Interviewer: The target is an HTH HARE-type domain-containing protein from Bacteroidota: MLNKLTLHEAIIEVLESKPGKKATTQEIASEINSKKLYIRKDKQQLPAYQVMMRTKLAKGRYHHLFDFMEPDIVKLKNIYTLK

The starting antibody Fv, numbered sequentially along each chain: VH: QVQLVQSGAEVKKPGASVKVSCKASGYKITDGSISWVRQAPGQGLEWMGVINNDGTTKYAQKLQGRVTMTTDTSTSTAYMELRSLRSDDTAVYYCARIFYSSFGVWGQGTTVTVSS VL: DIQMTQSPSSLSASVGDRVTITCRASEDISKYLSWYQQKPGKAPKLLIYAADFVRTGVPSRFSGSGSGTDFTLTISSLQPEDFATYYCQQGYGPPTFGQGTKLEIK

Predicted starting complex, target first:
Amino acid sequence: MLNKLTLHEAIIEVLESKPGKKATTQEIASEINSKKLYIRKDKQQLPAYQVMMRTKLAKGRYHHLFDFMEPDIVKLKNIYTLK
Amino acid sequence: QVQLVQSGAEVKKPGASVKVSCKASGYKITDGSISWVRQAPGQGLEWMGVINNDGTTKYAQKLQGRVTMTTDTSTSTAYMELRSLRSDDTAVYYCARIFYSSFGVWGQGTTVTVSS
Amino acid sequence: DIQMTQSPSSLSASVGDRVTITCRASEDISKYLSWYQQKPGKAPKLLIYAADFVRTGVPSRFSGSGSGTDFTLTISSLQPEDFATYYCQQGYGPPTFGQGTKLEIK
């Protein structure tokens, strides 16, 4: 595997830098591509759709990491940063 | 690659202060939150506090009033200052980048020795 | 503060053994539980986050399980490089660590 992060780890890294630990799937994909945090096997740009598939769907594998707020917002389930 | 490089070892007398630096490379300090964790000799790990990327802070209750955490975005460096040092503040001090609810990347540690 | 209690405090094991270390939280922390490995003179290294996600780059012999108050770290076949101290950490509230489990060669 050439990637230093899995796709869900790359998504976490992006969200950590965002106000409220949330962003749109398009913003997440764009940042992953520009920072090369995760590179697809076919070397093509990561589309926003794949961020949605990983965070919302994927048979619920990642639901304890992320909240998905329709239509396109992903939020990190990181409840302790500030009180 | 993300790295956190800390300042060198310090020897202090009781009542003094220490300020440890933590320089981020391969990563901007504003890309996430930095926590500080210490470990007394032969002991476990103790969380000290966090500074978030917006500059807000939260400190461990036992250290309230004695600790200040800051960042300098121009140098991508975080700082932890501990005041009114006591001998039981002798420890290795780590900075760590928060990852989810965990500490994903750690600095190499800074030994602070407080002795009379 | 949420207290984290590890068990055992130390154990001896042989290369190839299956090792299990447990961690109990004083209140429900959902899956906000992490495991770290620390070797003498080194910073801790994140192994497991969110109770059961293995950090990228960590060998697959490491696994985590649990939710709520009871959590387990398992090393399926111990290797020489796994002799270290292991810590759990909760991130539900202000972070606290277990007291550590020292894993020694038998």
């Amino acid at each position: 595997m050439l990637n230093k992060l899995t796709l869900h780890e790359a998504i976490i890294e992006v969200l950590e830098s965002k106000p409220g630990k949330k962003a749109t799937t398009q913003e997440i994909a764009s940042e992953i591509n520009s920072k090369k945090l995760y590179i697809r096997k076919d070397k093509q740009q990561l589309p926003a759709y794949q961020v949605m598939m990983r965070t919302k769907l994927a048979k619920g594998r990642y639901h304890h990491l992320f909240d998905f707020m329709e239509p396109d917002i992903v939020k990190l389930k990181n409840i302790y940063t500030l009180k | 690659q993300v790295q956190l490089v800390q300042s060198g070892a310090e020897v202090k007398k009781p009542g003094a202060s220490v300020k440890v630096s933590c320089k981020a490379s391969g990563y901007k300090i504003t890309d996430g939150s930095i926590s500080w964790v210490r470990q007394a000799p032969g002991q476990g790990l103790e969380w000290m506090g966090v500074i978030n990327n917006d500059g807000t802070t939260k400190y461990a209750q036992k250290l309230q009033g004695r600790v200040t955490m800051t960042t300098d975005t121009s140098t991508s460096t975080a700082y932890m200052e501990l005041r009114s040092l006591r001998s039981d503040d002798t420890a290795v001090y780590y900075c760590a980048r928060i990852f989810y609810s965990s500490f994903g990347v750690w600095g190499q540690g800074t030994t602070v020795t407080v002795s009379s | 503060d949420i207290q984290m209690t590890q068990s055992p405090s130390s154990l001896s094991a042989s290369v190839g053994d299956r090792v299990t270390i447990t961690c109990r939280a004083s209140e429900d922390i959902s899956k906000y539980l992490s495991w770290y490995q620390q070797k003498p003179g080194k910073a801790p290294k994140l192994l497991i986050y969110a109770a059961d996600f293995v950090r990228t780059g960590v060998p697959s012999r490491f696994s985590g399980s649990g939710s709520g108050t009871d959590f387990t770290l398992t090393i399926s076949s111990l290797q020489p490089e796994d002799f270290a101290t292991y810590y759990c950490q909760q991130g539900y509230g202000p972070p606290t660590f277990g007291q550590g489990t020292k894993l020694e060669i038998k």

Designer: All structures and binding outcomes here are computed predictions, not assay measurements.

Interviewer: Heavy-chain Tyr100, in CDR-H3, packs against target Leu65 and hydrogen-bonds to Glu16 and the His64 backbone. Is Tyr100Lys a gain-of-binding mutation?

Designer: No, predicted binding drops sharply. No reliable pose emerges, so the cause is uncertain.

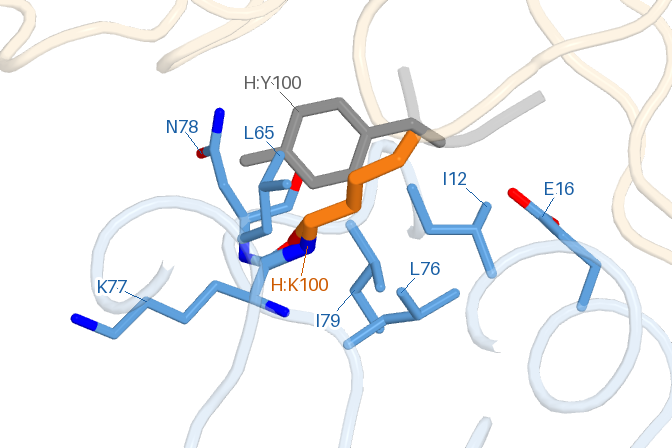
Heavy-chain Tyr100Lys near target Glu16 and Leu65, with the old side chain gray, the new one orange and target residues blue. Only one of the repeated predictions is pictured each time, with dashes for its possible hydrogen bonds; the discussion ignores those that don't recur across predictions.

Interviewer: Is heavy-chain Thr56Tyr + Ile98Arg + Tyr100Ile + light-chain Pro94Phe likely to gain or lose affinity? Besides Tyr100's contacts, Ile98 grazes target Glu16 and Pro94 rests on Tyr80; Thr56 has no steady partner.

Designer: Likely to lose a great deal. The model cannot place the antibody confidently, and no single mutation can be blamed.

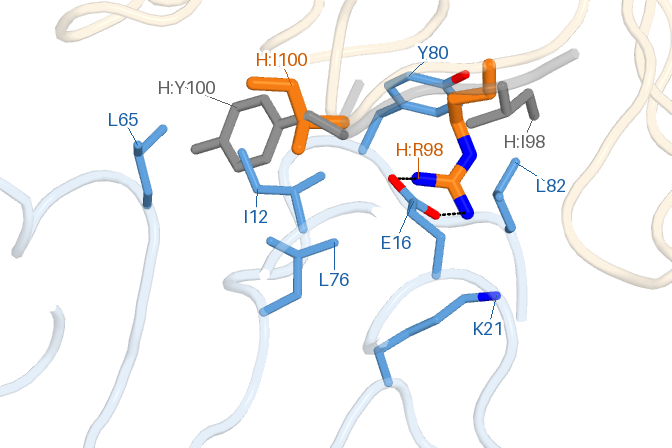
Heavy-chain Tyr100Ile + Ile98Arg near target Ile12, Glu16 and Leu65.

Interviewer: Heavy-chain Phe99 lies against target Glu9, Ile12 and Glu13. Does binding rise after heavy-chain Ile98Val + Phe99Trp?

Designer: Yes, it is predicted to rise, making this the current lead. Trp99 keeps the Glu9 and Ile12 packing and hydrogen-bonds to Glu13, while Val98 meets target Thr81. Tryptophan's ring NH, which phenylalanine lacks, plausibly suits this acidic helix, though either mutation could contribute.

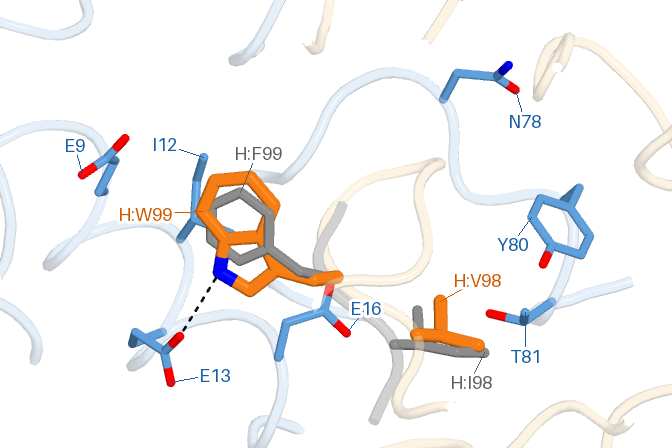
Heavy-chain Ile98Val + Phe99Trp near target Glu9, Ile12, Glu13 and Thr81.

Interviewer: Heavy-chain Asn52, in CDR-H2, hydrogen-bonds to the target's Thr81 backbone. What does Asn52Ser do to the complex's strength?

Designer: Nothing notable in the prediction, so the current lead stays. Ser52 only brushes Thr81, while heavy-chain Lys58 gains a bond to the target's Lys83 backbone. The asparagine's bond appears dispensable.

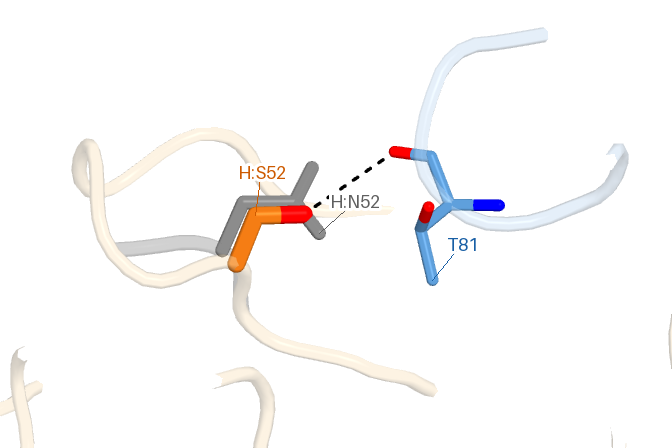
Heavy-chain Asn52Ser beside target Thr81.

Interviewer: What is expected from heavy-chain Asn52Pro + light-chain Ser30Asp? Ser30, in CDR-L1, has no steady contact.

Designer: Likely improved binding, and both carry forward. Pro52 only skims target Thr81, and Asp30 skims His64, but heavy-chain Asn53 gains hydrogen bonds to target Lys21 and the Glu16 backbone. Proline may stiffen the loop helpfully, though its effect is not isolated.

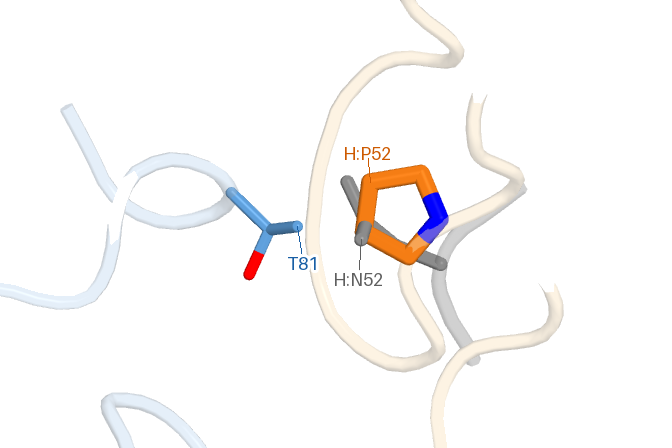
Heavy-chain Asn52Pro beside target Thr81.

Interviewer: Light-chain Lys31 leans on target His64, and heavy-chain Tyr100 retains its original contacts. Does heavy-chain Tyr100Lys + light-chain Lys31Gln gain binding?

Designer: No, predicted binding is neutral, and neither is kept. Lys100 packs against target Ile12 and Leu65 and bonds to the Lys77 backbone, while Gln31 hydrogen-bonds to His64. Lysine's long hydrocarbon stem may partly replace a ring. Its different showing from the first trial could reflect Gln31 or the intervening mutations.

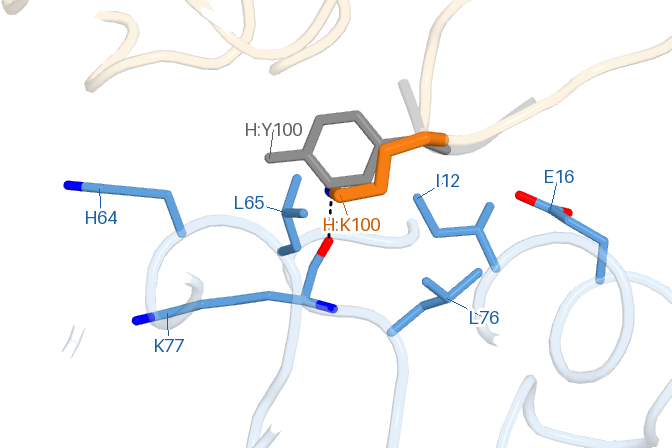
Heavy-chain Tyr100Lys near target Ile12, Leu65 and Lys77.

Interviewer: Is heavy-chain Tyr100Phe, removing the hydroxyl near target His64, likely to gain or lose affinity?

Designer: Likely to gain, and it becomes the current lead. The His64 bond disappears, but Phe100 packs against target Leu65 and Leu76, and its backbone bonds to Glu16 and Asn78. This leucine-lined site seems to prefer a nonpolar ring.

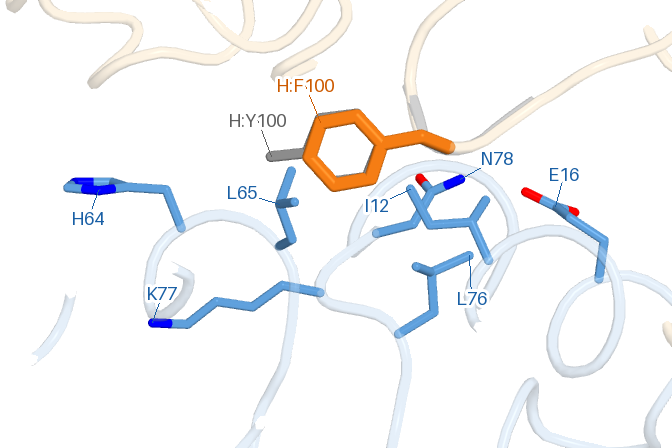
Heavy-chain Tyr100Phe near target His64, Leu65 and Leu76.

Interviewer: Heavy-chain Asn53 bonds to target Glu16 and Lys21, and Trp99 to Glu13. Does binding rise after heavy-chain Asn53Arg + Trp99Phe?

Designer: No, it is predicted to fall. Phe99 still packs but cannot hydrogen-bond to Glu13. Arg53 moves to target Ser17 and Lys18, and heavy-chain Asp54 loses its salt bridge to target Lys21. Either mutation could be responsible.

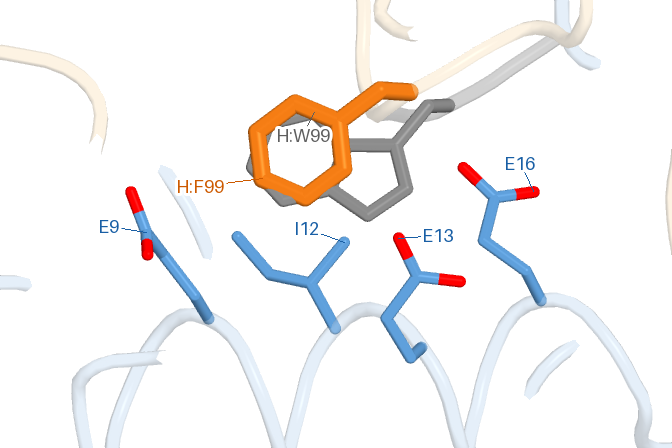
Heavy-chain Trp99Phe near target Glu9, Ile12 and Glu13.

Interviewer: What does heavy-chain Asp31Tyr + Val98Thr + Ser101Val + light-chain Gly93Ile do to the complex? Asp31 packs against target Ser17. The rest make glancing contacts: Val98 with Glu16 and Asn78, Ser101 with Asn78, and Gly93 with Tyr80.

Designer: It strengthens the modelled complex, and all four join the current lead. Val101 packs against target Asn78 and Leu82, while the other three touch only lightly. The pose shifts, bringing heavy-chain Val50 onto target Tyr80, and heavy-chain Phe100 and light-chain Tyr32 onto His64, while heavy-chain Asn53 loses its bonds. Added nonpolar packing may explain the gain, but the credit cannot be divided.

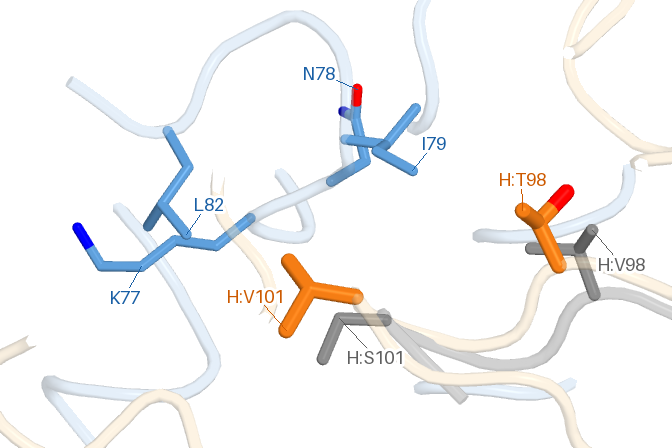
Heavy-chain Ser101Val + Val98Thr near target Asn78 and Leu82.

Interviewer: Light-chain Tyr32 packs against target His64, Lys77 and Leu82, while light-chain Arg55 grazes Glu9. What is expected from Tyr32Ser + Arg55His?

Designer: Likely severely impaired binding. Ser32 scarcely reaches Leu82, and light-chain Asp30 loses a hydrogen bond it now makes to His64. His55 remains marginal, so I suspect the missing ring, without ruling out the second mutation.

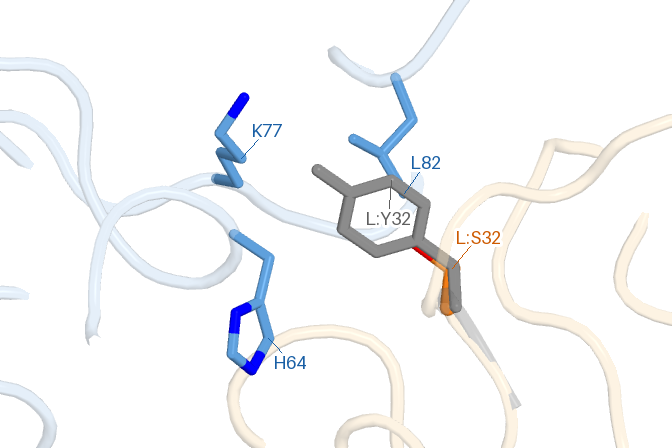
Light-chain Tyr32Ser near target His64, Lys77 and Leu82.

Interviewer: Heavy-chain Ser33 just reaches target Lys21. Is heavy-chain Ser33Ala + light-chain Tyr32Asp, replacing that same ring, a gain-of-binding variant?

Designer: No, the predicted loss is large. Ala33 brushes target Tyr80. Asp32 hydrogen-bonds to His64 and forms a salt bridge with Lys77, but the Leu82 packing and light-chain Asp30's bond are gone. New polar contacts apparently cannot replace tyrosine's broad surface, although both Tyr32 trials include another mutation.

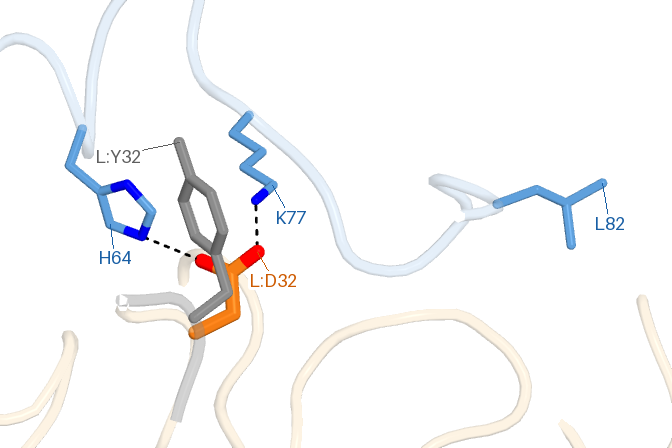
Light-chain Tyr32Asp near target His64, Lys77 and Leu82.

Interviewer: Heavy-chain Tyr31 grazes target Lys21, and Phe100 sits against His64, Leu65 and Lys77. Is heavy-chain Tyr31Asp + Phe100Leu likely to gain or lose affinity?

Designer: Likely to lose. Asp31 regains target Ser17, and Leu100 packs against Leu65 and Leu76 but no longer His64 or Lys77. Leucine may fill the site less well than a flat ring, though the reversion could also matter.

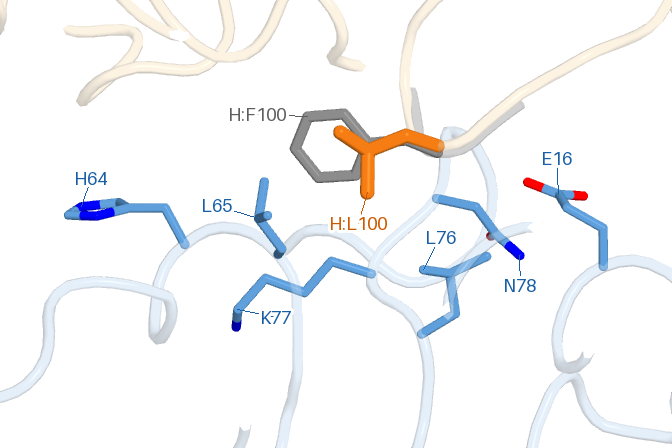
Heavy-chain Phe100Leu near target His64, Leu65, Leu76 and Lys77.

Interviewer: Light-chain Gly91, in CDR-L3, lightly touches target Ile79 and Leu82. Does binding rise after Gly91Leu?

Designer: No, the prediction has it falling. Leu91 makes the same faint contacts, so these don't explain the loss. Perhaps the loop needs glycine's small size or flexibility.

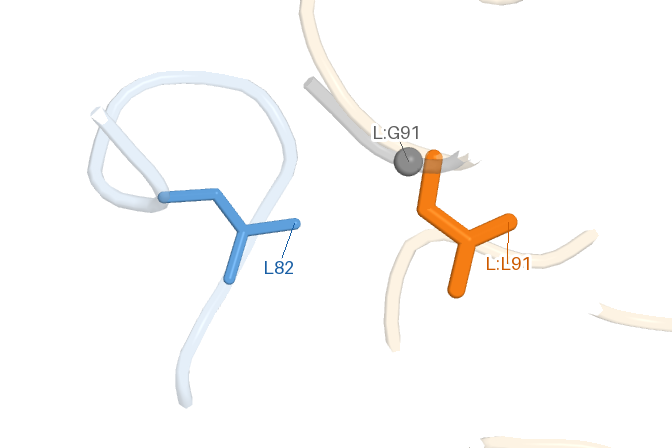
Light-chain Gly91Leu beside target Leu82.

Interviewer: Heavy-chain Trp99 covers target Glu9 and Ile12 and bonds to Glu13. What does Trp99Arg do to the complex?

Designer: It greatly weakens predicted binding. Arg99 keeps Ile12 and forms a salt bridge with Glu13, but loses the Glu9 packing. Heavy-chain Val101 and light-chain Asp30 and Tyr32 also lose contacts. Even beside glutamates, a rigid ring seems to matter more than complementary charge.

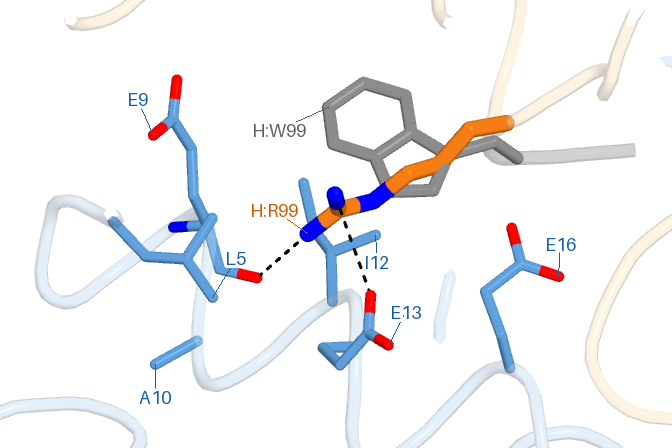
Heavy-chain Trp99Arg near target Glu9, Ile12 and Glu13.

Interviewer: Heavy-chain Arg97 forms a salt bridge with target Glu13, and Thr98 skims Glu16. What is expected from heavy-chain Arg97Leu + Thr98Asp?

Designer: Likely far weaker binding, with no dependable pose. Removing a positive charge and adding a negative one beside two glutamates is a plausible cause, but the effects cannot be separated.

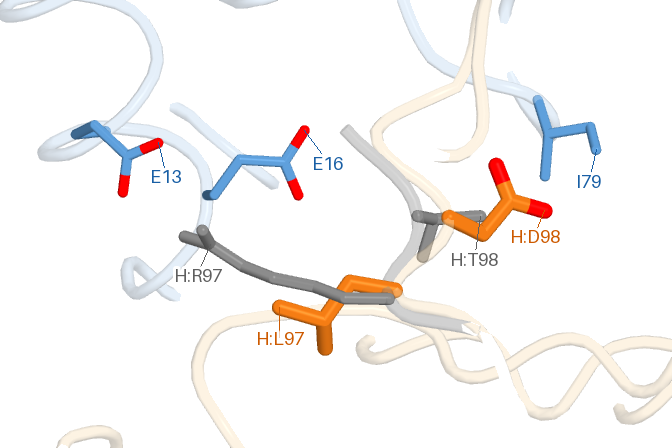
Heavy-chain Arg97Leu + Thr98Asp, overlaid on the earlier design's pose, near target Glu13 and Glu16.

Interviewer: Heavy-chain Thr56, in CDR-H2, now brushes target Tyr80. Does Thr56Asp gain binding?

Designer: No, predicted binding is about level, so the current lead stays. Asp56 has no steady contact, suggesting this position contributes little.

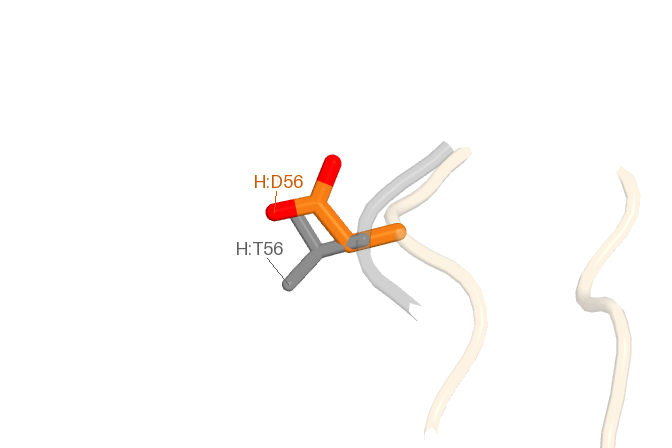
Heavy-chain Thr56Asp, with no target residue close enough to draw.

Interviewer: Which design is best overall?

Designer: The ninth trial's, predicted to bind far better than the start, with a confidently modelled interface. It carries heavy-chain Asp31Tyr + Asn52Pro + Ile98Thr + Phe99Trp + Tyr100Phe + Ser101Val and light-chain Ser30Asp + Gly93Ile: VH: QVQLVQSGAEVKKPGASVKVSCKASGYKITYGSISWVRQAPGQGLEWMGVIPNDGTTKYAQKLQGRVTMTTDTSTSTAYMELRSLRSDDTAVYYCARTWFVSFGVWGQGTTVTVSS VL: DIQMTQSPSSLSASVGDRVTITCRASEDIDKYLSWYQQKPGKAPKLLIYAADFVRTGVPSRFSGSGSGTDFTLTISSLQPEDFATYYCQQGYIPPTFGQGTKLEIK

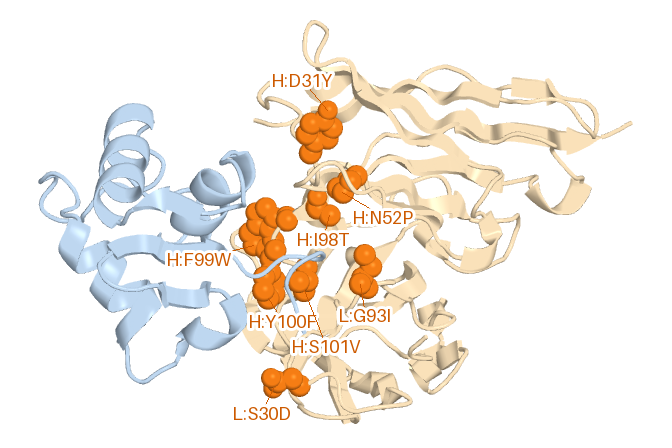
The final complex, with the target pale blue, the binder pale orange and side chains that differ from the start as orange spheres.

Interviewer: What does this target want from a binder?

Designer: The predictions favor aromatic packing supported by polar bonds. On the heavy chain, that means tryptophan at 99 against target Glu9, Ile12 and Glu13, phenylalanine at 100 against Leu65, and probably Arg97 paired with Glu13. Val101 adds nonpolar contact with target Leu82, while Val50, Pro52 and Lys58 pack around Tyr80.

On the light chain, they favor tyrosine at 32 across target His64, Lys77 and Leu82, and glycine at 91. Light-chain Tyr49, Asp52, Phe53 and Thr56 also hold the target around His8, Glu9 and Arg61, though no trial varies them.

They argue against trading the rings at heavy-chain 99 or light-chain 32 for charged or small side chains, even when a salt bridge results. They also disfavor bulk at light-chain 91 and making CDR-H3 more acidic beside the target's glutamates.